Student: The target is a Tlp homolog protein from Eubacteriales: MDINMKQTKNPDNRVAEEERVKTKINKTMHNAEVANEILEKTNDDLLKKRLIEKNSRRQDAVRKMKEEIDEDKT

The starting binder is this nanobody: QVQLQESGGGLVQPGGSLRLSCAASGSVDDFNAVGWYRQAPGKQREPVAISGVLGPGEYAEPVKGRFTISRDNAQNKVYLQMNSLKPEDTAVYYCWLRNFFFGTESWGQGTQVTVSS

The predicted pose of the binder on its target:
Amino acid sequence: MDINMKQTKNPDNRVAEEERVKTKINKTMHNAEVANEILEKTNDDLLKKRLIEKNSRRQDAVRKMKEEIDEDKT
Amino acid sequence: QVQLQESGGGLVQPGGSLRLSCAASGSVDDFNAVGWYRQAPGKQREPVAISGVLGPGEYAEPVKGRFTISRDNAQNKVYLQMNSLKPEDTAVYYCWLRNFFFGTESWGQGTQVTVSS
Repeated sequence: MDINMKQTKNPDNRVAEEERVKTKINKTMHNAEVANEILEKTNDDLLKKRLIEKNSRRQDAVRKMKEEIDEDKT
Repeated sequence: QVQLQESGGGLVQPGGSLRLSCAASGSVDDFNAVGWYRQAPGKQREPVAISGVLGPGEYAEPVKGRFTISRDNAQNKVYLQMNSLKPEDTAVYYCWLRNFFFGTESWGQGTQVTVSS
């Protein structure tokens, strides 16, 4: 009755974890690109401020994720 | 706001080499595009070499195979190795950085490169 045991997937290893973090980085950067495209096209100052603030948080998040990958390699 | 300072320009003979350096007051990580532009007398500033956030560096056609951009993120430096220099490479060379998330740009003051016999 153990064939339904869940631990059949590769456990978290350095390569799989690094790829998951890289995927999060790419998605975050894509969202920042979309925000920049909107910033270029809009005249709404409140929207601009909100998108700039979101992109500031995105930059900080990507920087931390990048540092985590680099630390693991040293 | 990142501040940029170029060095390494000078007078060099045709066929010679120079290495330009750019010191940044802030991070030159993979999330900032960095590059080099140049402005020759009587011409508009033009891109020379750009190391983007993602993907390989891009080079203006006249410098492909002769110039190489690189960066040292640990020291916040950007470099341009210029080989096989020609008189038409004579220009003021500017270091450039653009933040990917905000599109803000920073420019250096420029360093003169003169290629003449």

How does it sit?

Tutor: It has no reliably predicted position on the target. Every structure and binding verdict here comes from computation rather than experiment. Residues are numbered sequentially along each chain, and all substitutions are in the nanobody.

Student: What do Asn99→Ser and Phe101→Trp do in the CDR3 loop?

Tutor: The modelled interface is essentially unchanged. A smaller polar residue and a larger ring leave the placement uncertain, so we keep the starting design.

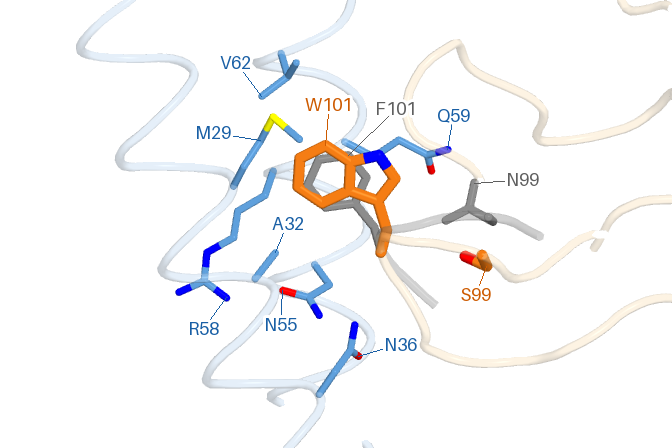
Asn99→Ser and Phe101→Trp with target Met29, Gln59 and Val62; old side chains are gray, new ones orange and target residues blue. The close-ups each come from a single predicted structure, whose polar contacts are dashed; only those that persist from model to model count as bonds in the text.

Student: And Phe100→Val with Phe102→Val, also in CDR3?

Tutor: The modelled interface improves, making this the best design so far. A defined pose emerges: Val100 rests against target Met29 and Glu33, its backbone hydrogen-bonding to target Asn36, which Val102 just grazes. Shedding bulk may let the loop settle against the helices, though either substitution could be responsible.

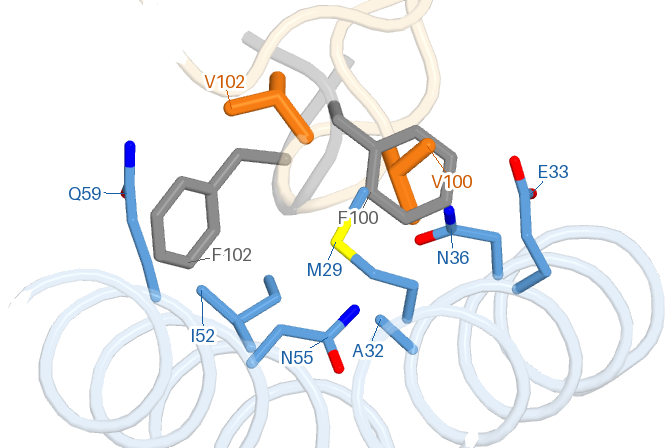
Phe100→Val and Phe102→Val with target Met29, Glu33 and Asn36.

Student: How about Phe31→Arg in CDR1, with Phe101→Val and Gly103→Glu?

Tutor: The modelled interaction gets much weaker, and the pose is lost. In the best design so far, Phe31 lies against target Val62, Arg63 and Lys66, where arginine could be repelled. Phe101 spans target Met29, Ala32, Arg58, Gln59 and Val62, probably too much for valine to cover. Gly103 only brushes the target.

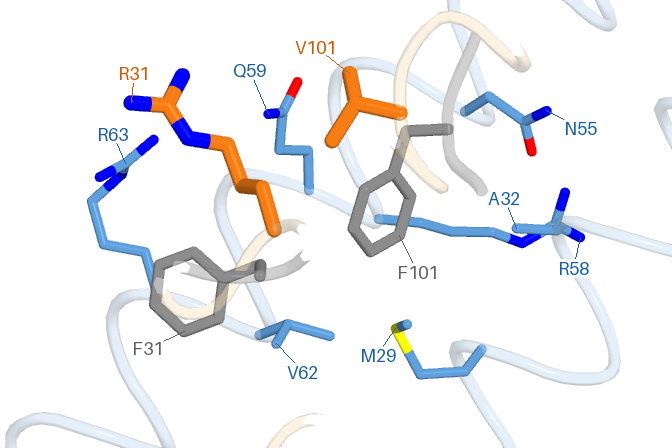
Phe31→Arg and Phe101→Val, laid onto the earlier pose, with target Met29, Val62 and Arg63.

Student: Suppose we take Val100→Leu and Phe101→Leu?

Tutor: That is expected to hurt badly. No dependable pose remains. Both positions stay hydrophobic, so shape may matter: leucine is longer than Val100 and lacks Phe101's flat face, both of which meet target Met29.

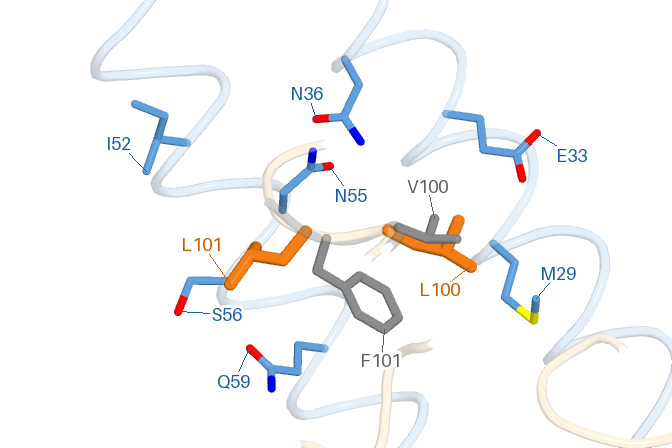
Val100→Leu and Phe101→Leu with target Met29, Glu33 and Gln59.

Student: What about Asp29→Glu in CDR1, Val53→Leu in CDR2 and Arg98→Gly in CDR3?

Tutor: The modelled interface deteriorates sharply, leaving the placement unresolved. Asp29 skims target Gln59 and Arg63, and Val53 touches target Met29, but those substitutions are conservative. I suspect glycine, which cannot make Arg98's salt bridge to target Glu33.

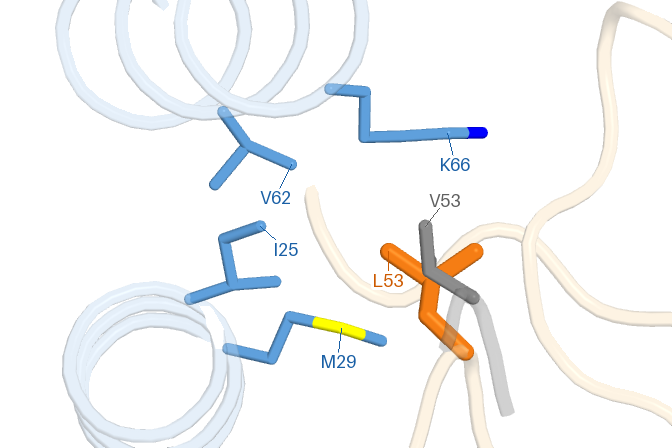
Val53→Leu with target Ile25, Met29, Val62 and Lys66.

Student: And Leu54→Glu in CDR2, with Val100→Ile and Phe101→Leu?

Tutor: These are expected to hurt greatly, and the model finds no firm pose. Leu54 leans on target Lys22 and Ile25. Glutamate might suit the lysine's charge but not the oily isoleucine, and the binder also loses its ring at 101.

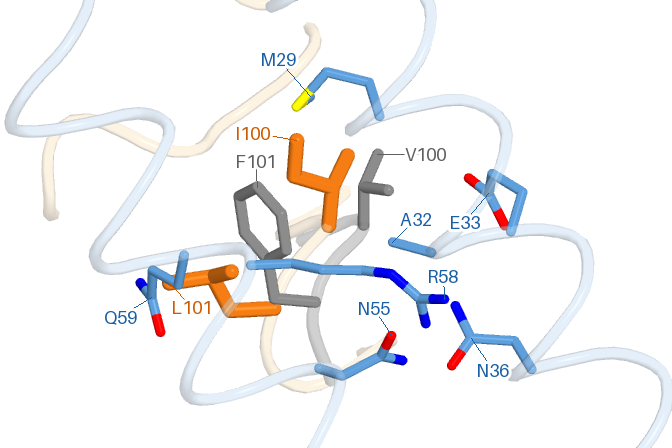
Val100→Ile and Phe101→Leu, laid onto the earlier pose, with target Met29, Glu33 and Gln59.

Student: What happens with Phe101→Leu, Val102→Ile and Gly103→Val?

Tutor: The modelled interaction becomes far weaker, with no settled pose. Val102 and Gly103 hardly reach target Asn36, so losing Phe101's broad contact seems likelier to matter, although replacing glycine could also restrict the loop.

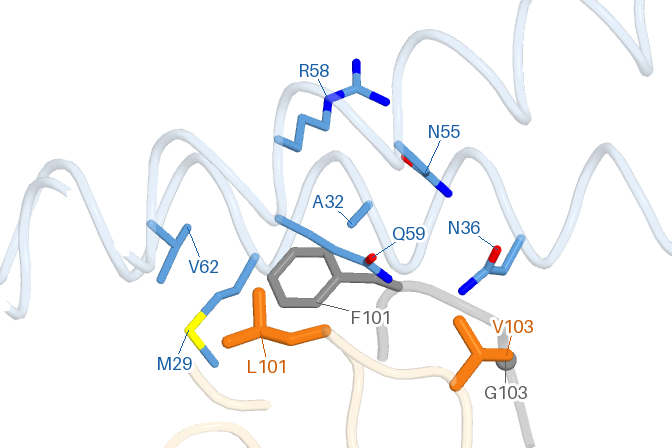
Phe101→Leu and Gly103→Val with target Ala32, Asn36 and Val62.

Student: How do Val53→Trp, Phe101→Ile and Val102→Asn fare?

Tutor: The modelled interface deteriorates severely. Placement becomes uncertain, perhaps because tryptophan crowds target Met29 where Val53 fits, or because isoleucine cannot fill Phe101's space.

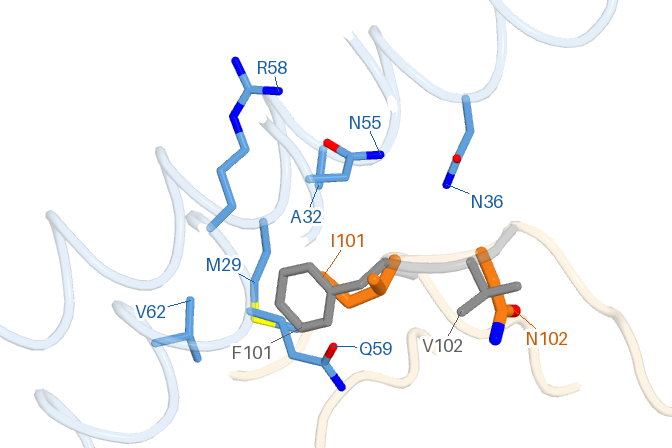
Phe101→Ile and Val102→Asn with target Met29, Asn36 and Val62.

Student: And Asp29→Asn, Val100→Ile and Phe101→Thr?

Tutor: Expect a much weaker modelled interaction, without a clear pose. Asparagine removes a negative charge near target Arg63, while small, polar threonine seems a poor replacement for a ring against target Met29 and Val62.

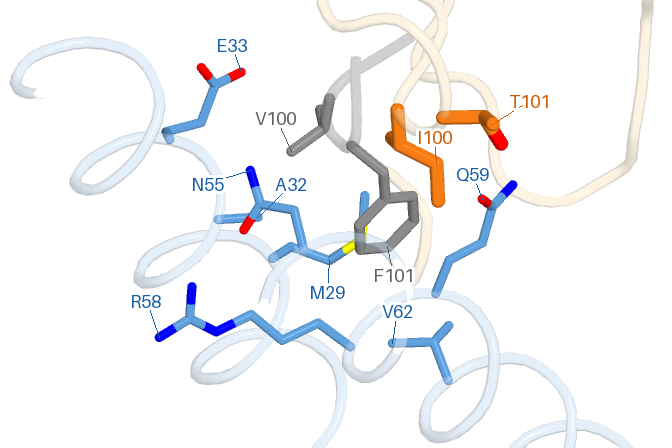
Val100→Ile and Phe101→Thr, laid onto the earlier pose, with target Met29, Glu33 and Val62.

Student: What of Phe31→Tyr with Val102→Gln?

Tutor: This pair is expected to hurt considerably. The pose dissolves even with Phe101 intact. Tyrosine's hydroxyl may fit badly where Phe31 meets target Val62, Arg63 and Lys66, or glutamine may disturb CDR3. The contacts cannot tell us which.

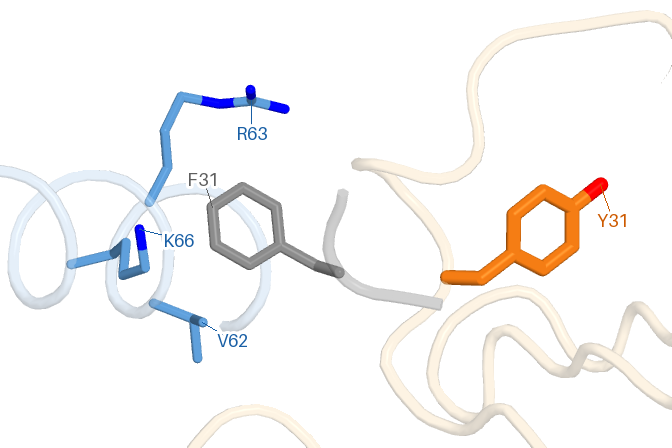
Phe31→Tyr, laid onto the earlier pose, with target Val62, Arg63 and Lys66.

Student: What follows from Val53→Ile, Leu54→Val and Phe101→Met?

Tutor: A steep deterioration of the modelled interface, and no trustworthy pose. Valine shortens the reach toward target Lys22 and Ile25, and flexible methionine may not reproduce the ring's packing.

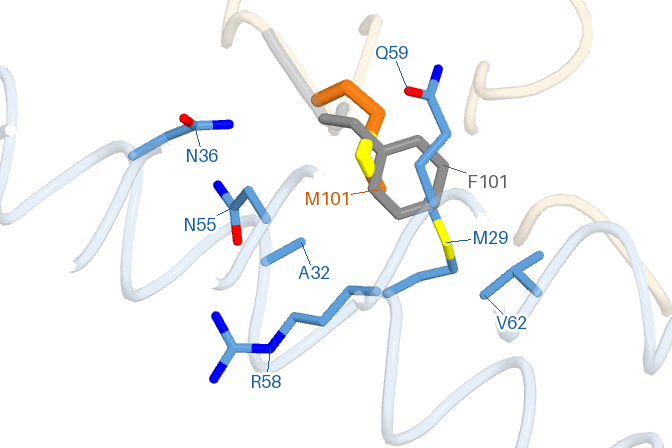
Phe101→Met with target Met29, Ala32, Arg58 and Val62.

Student: And Val53→Leu with Leu54→Phe?

Tutor: The modelled interaction gets stronger, so this becomes the best design so far. Leu53 keeps the contact with target Met29, and Phe54 those with target Lys22 and Ile25, perhaps covering them more fully. Elsewhere, binder Asn99 gains a hydrogen bond to target Gln59, and Phe101 reaches target Thr28. Leu53 is thus tolerated here, which points to its partners in the earlier design containing Arg98→Gly.

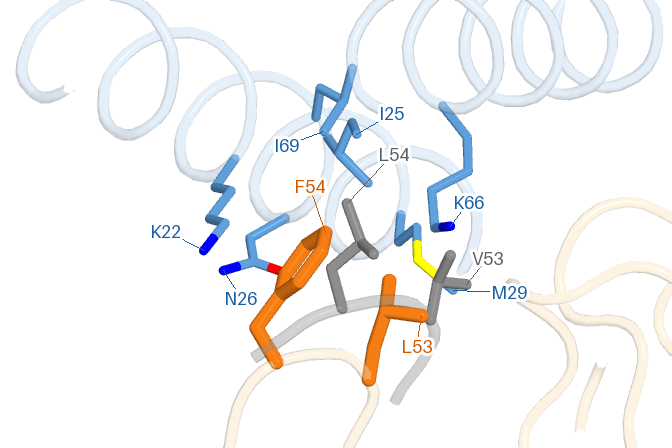
Val53→Leu and Leu54→Phe with target Lys22, Ile25 and Met29.

Student: What about Asn32→Glu in CDR1 and Gly55→Gln in CDR2?

Tutor: The modelled interface deteriorates. Binder position 32 makes no lasting contact either way, while Gln55 now meets target Asn26. Leu53, Phe54 and Phe101 gain contacts with target Lys66, Ile69 and Asn55, respectively, but the Asn99 hydrogen bond and Phe101's contact with target Thr28 disappear. Added contacts need not mean a better fit.

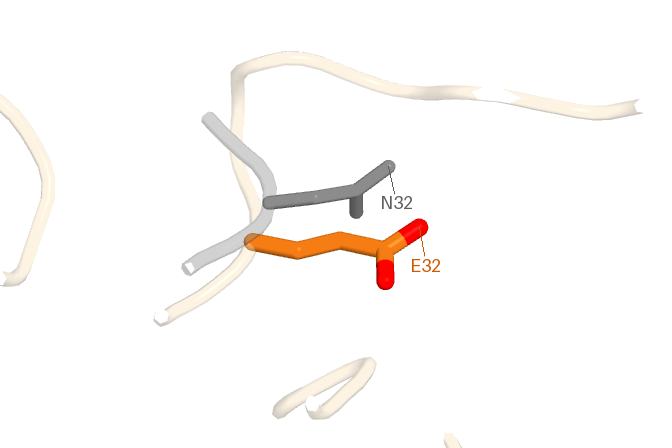
Asn32→Glu, with no target residue close enough to draw.

Student: And Phe31→Trp with Phe101→Asp?

Tutor: They are expected to hurt heavily, leaving no stable placement. Tryptophan may be too large for Phe31's spot by target Gln59, Val62 and Arg63, and aspartate would put a charge against target Met29 and Ala32.

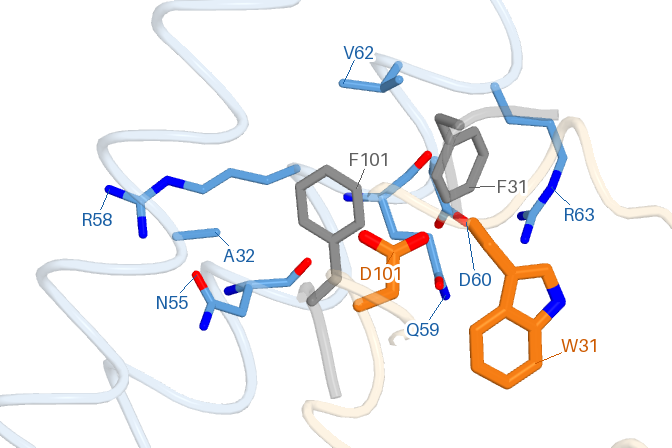
Phe31→Trp and Phe101→Asp, laid onto the earlier pose, with target Ala32, Val62 and Arg63.

Student: How about Glu58→Asp in CDR2 and Val102→Gly?

Tutor: The modelled interaction is far weaker. Neither residue at binder position 58 holds a contact, and glycine loses Val102's faint touch on target Gln59. Phe31 gains target Lys66 and Arg98 a salt bridge to target Glu40, while the Asn99 hydrogen bond and Phe101's contact with target Thr28 go. That hardly explains so large a drop; glycine may loosen the loop.

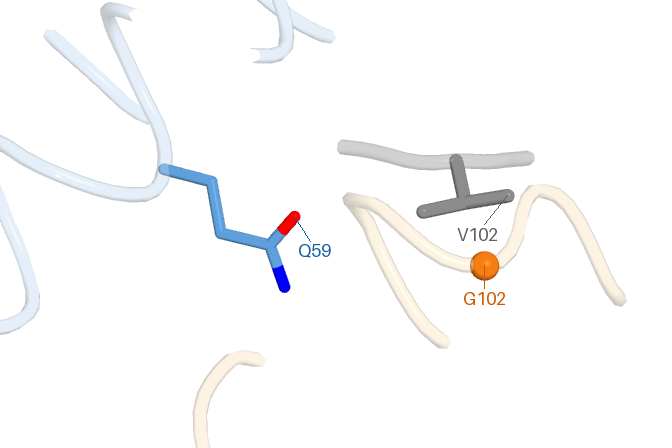
Val102→Gly with target Gln59.

Student: What do Phe54→Ala and Val100→Tyr do?

Tutor: They weaken the modelled interaction. Ala54 still touches target Lys22 and Ile25 and adds a backbone hydrogen bond to target Asn26, but offers less surface. Tyr100 keeps Val100's contacts except target Ala32. The Asn99 hydrogen bond vanishes too, suggesting a shifted fit.

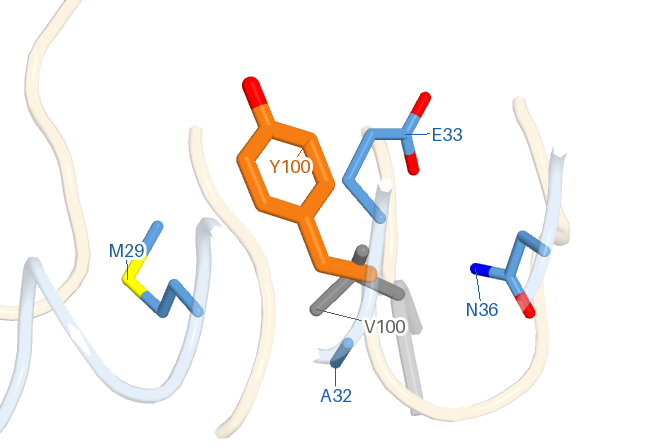
Val100→Tyr with target Met29, Ala32, Glu33 and Asn36.

Student: And Gly52→Lys, Gly55→Gln and Gly57→Pro in CDR2?

Tutor: These are expected to help, and all are carried forward. Like the glycines they replace, Lys52 and Pro57 make no persistent target contact; Gln55 merely grazes target Asn26. Leu53 and Phe54 both gain target Lys66, while Phe101 leaves target Thr28. Replacing glycines may stiffen the loop in a useful shape. Gln55 also appears in a design that deteriorates, so it cannot be credited alone.

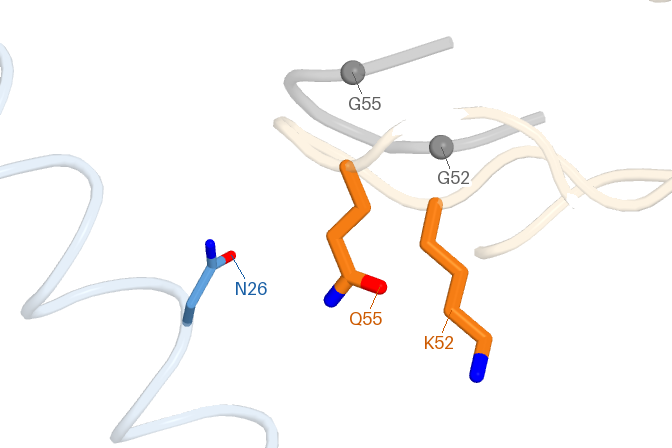
Gly52→Lys and Gly55→Gln with target Asn26.

Student: Which design is best overall?

Tutor: That last one, with a confidently modelled interface far better than the start. It carries Gly52→Lys, Val53→Leu, Leu54→Phe, Gly55→Gln, Gly57→Pro, Phe100→Val and Phe102→Val: QVQLQESGGGLVQPGGSLRLSCAASGSVDDFNAVGWYRQAPGKQREPVAISKLFQPPEYAEPVKGRFTISRDNAQNKVYLQMNSLKPEDTAVYYCWLRNVFVGTESWGQGTQVTVSS

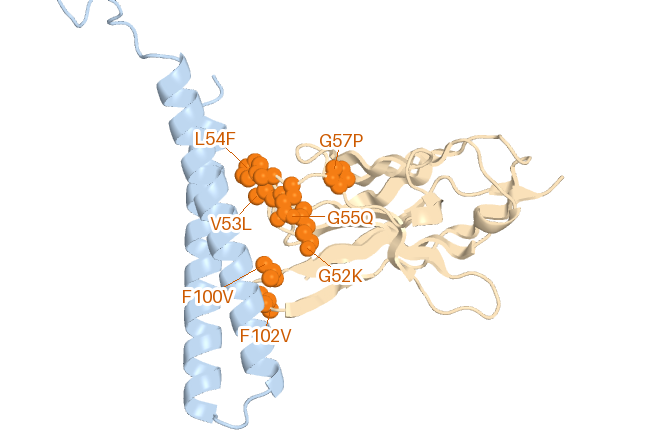
The final complex, target pale blue and binder pale orange, with side chains that differ from the start as orange spheres.

Student: So what does this target want from a binder?

Tutor: The predictions favor hydrophobic side chains against its helices. Phe101 covers target Met29, Ala32, Arg58, Gln59 and Val62, with Phe31 alongside on target Met29, Gln59, Val62 and Arg63. Phe54 spans target Lys22, Ile25, Lys66 and Ile69, and Leu53 also leans on that lysine at 66. Compact Val100 fits target Met29 and Glu33, its backbone bonding to target Asn36.

Polar partners complete the interface. Binder Asp29, Asp30 and Arg98 form salt bridges with target Arg63, Lys66 and Glu33, respectively, although Asp30 also sits near the like-charged target Asp70. Asn99 hydrogen-bonds to target Gln59.

The predictions also favor valines at binder positions 100 and 102 and a CDR2 with fewer glycines. They argue against replacing Phe31 or Arg98, shrinking Phe54, or putting a nonaromatic residue at 101. Because the substitutions always come in groups, each of these preferences remains an inference.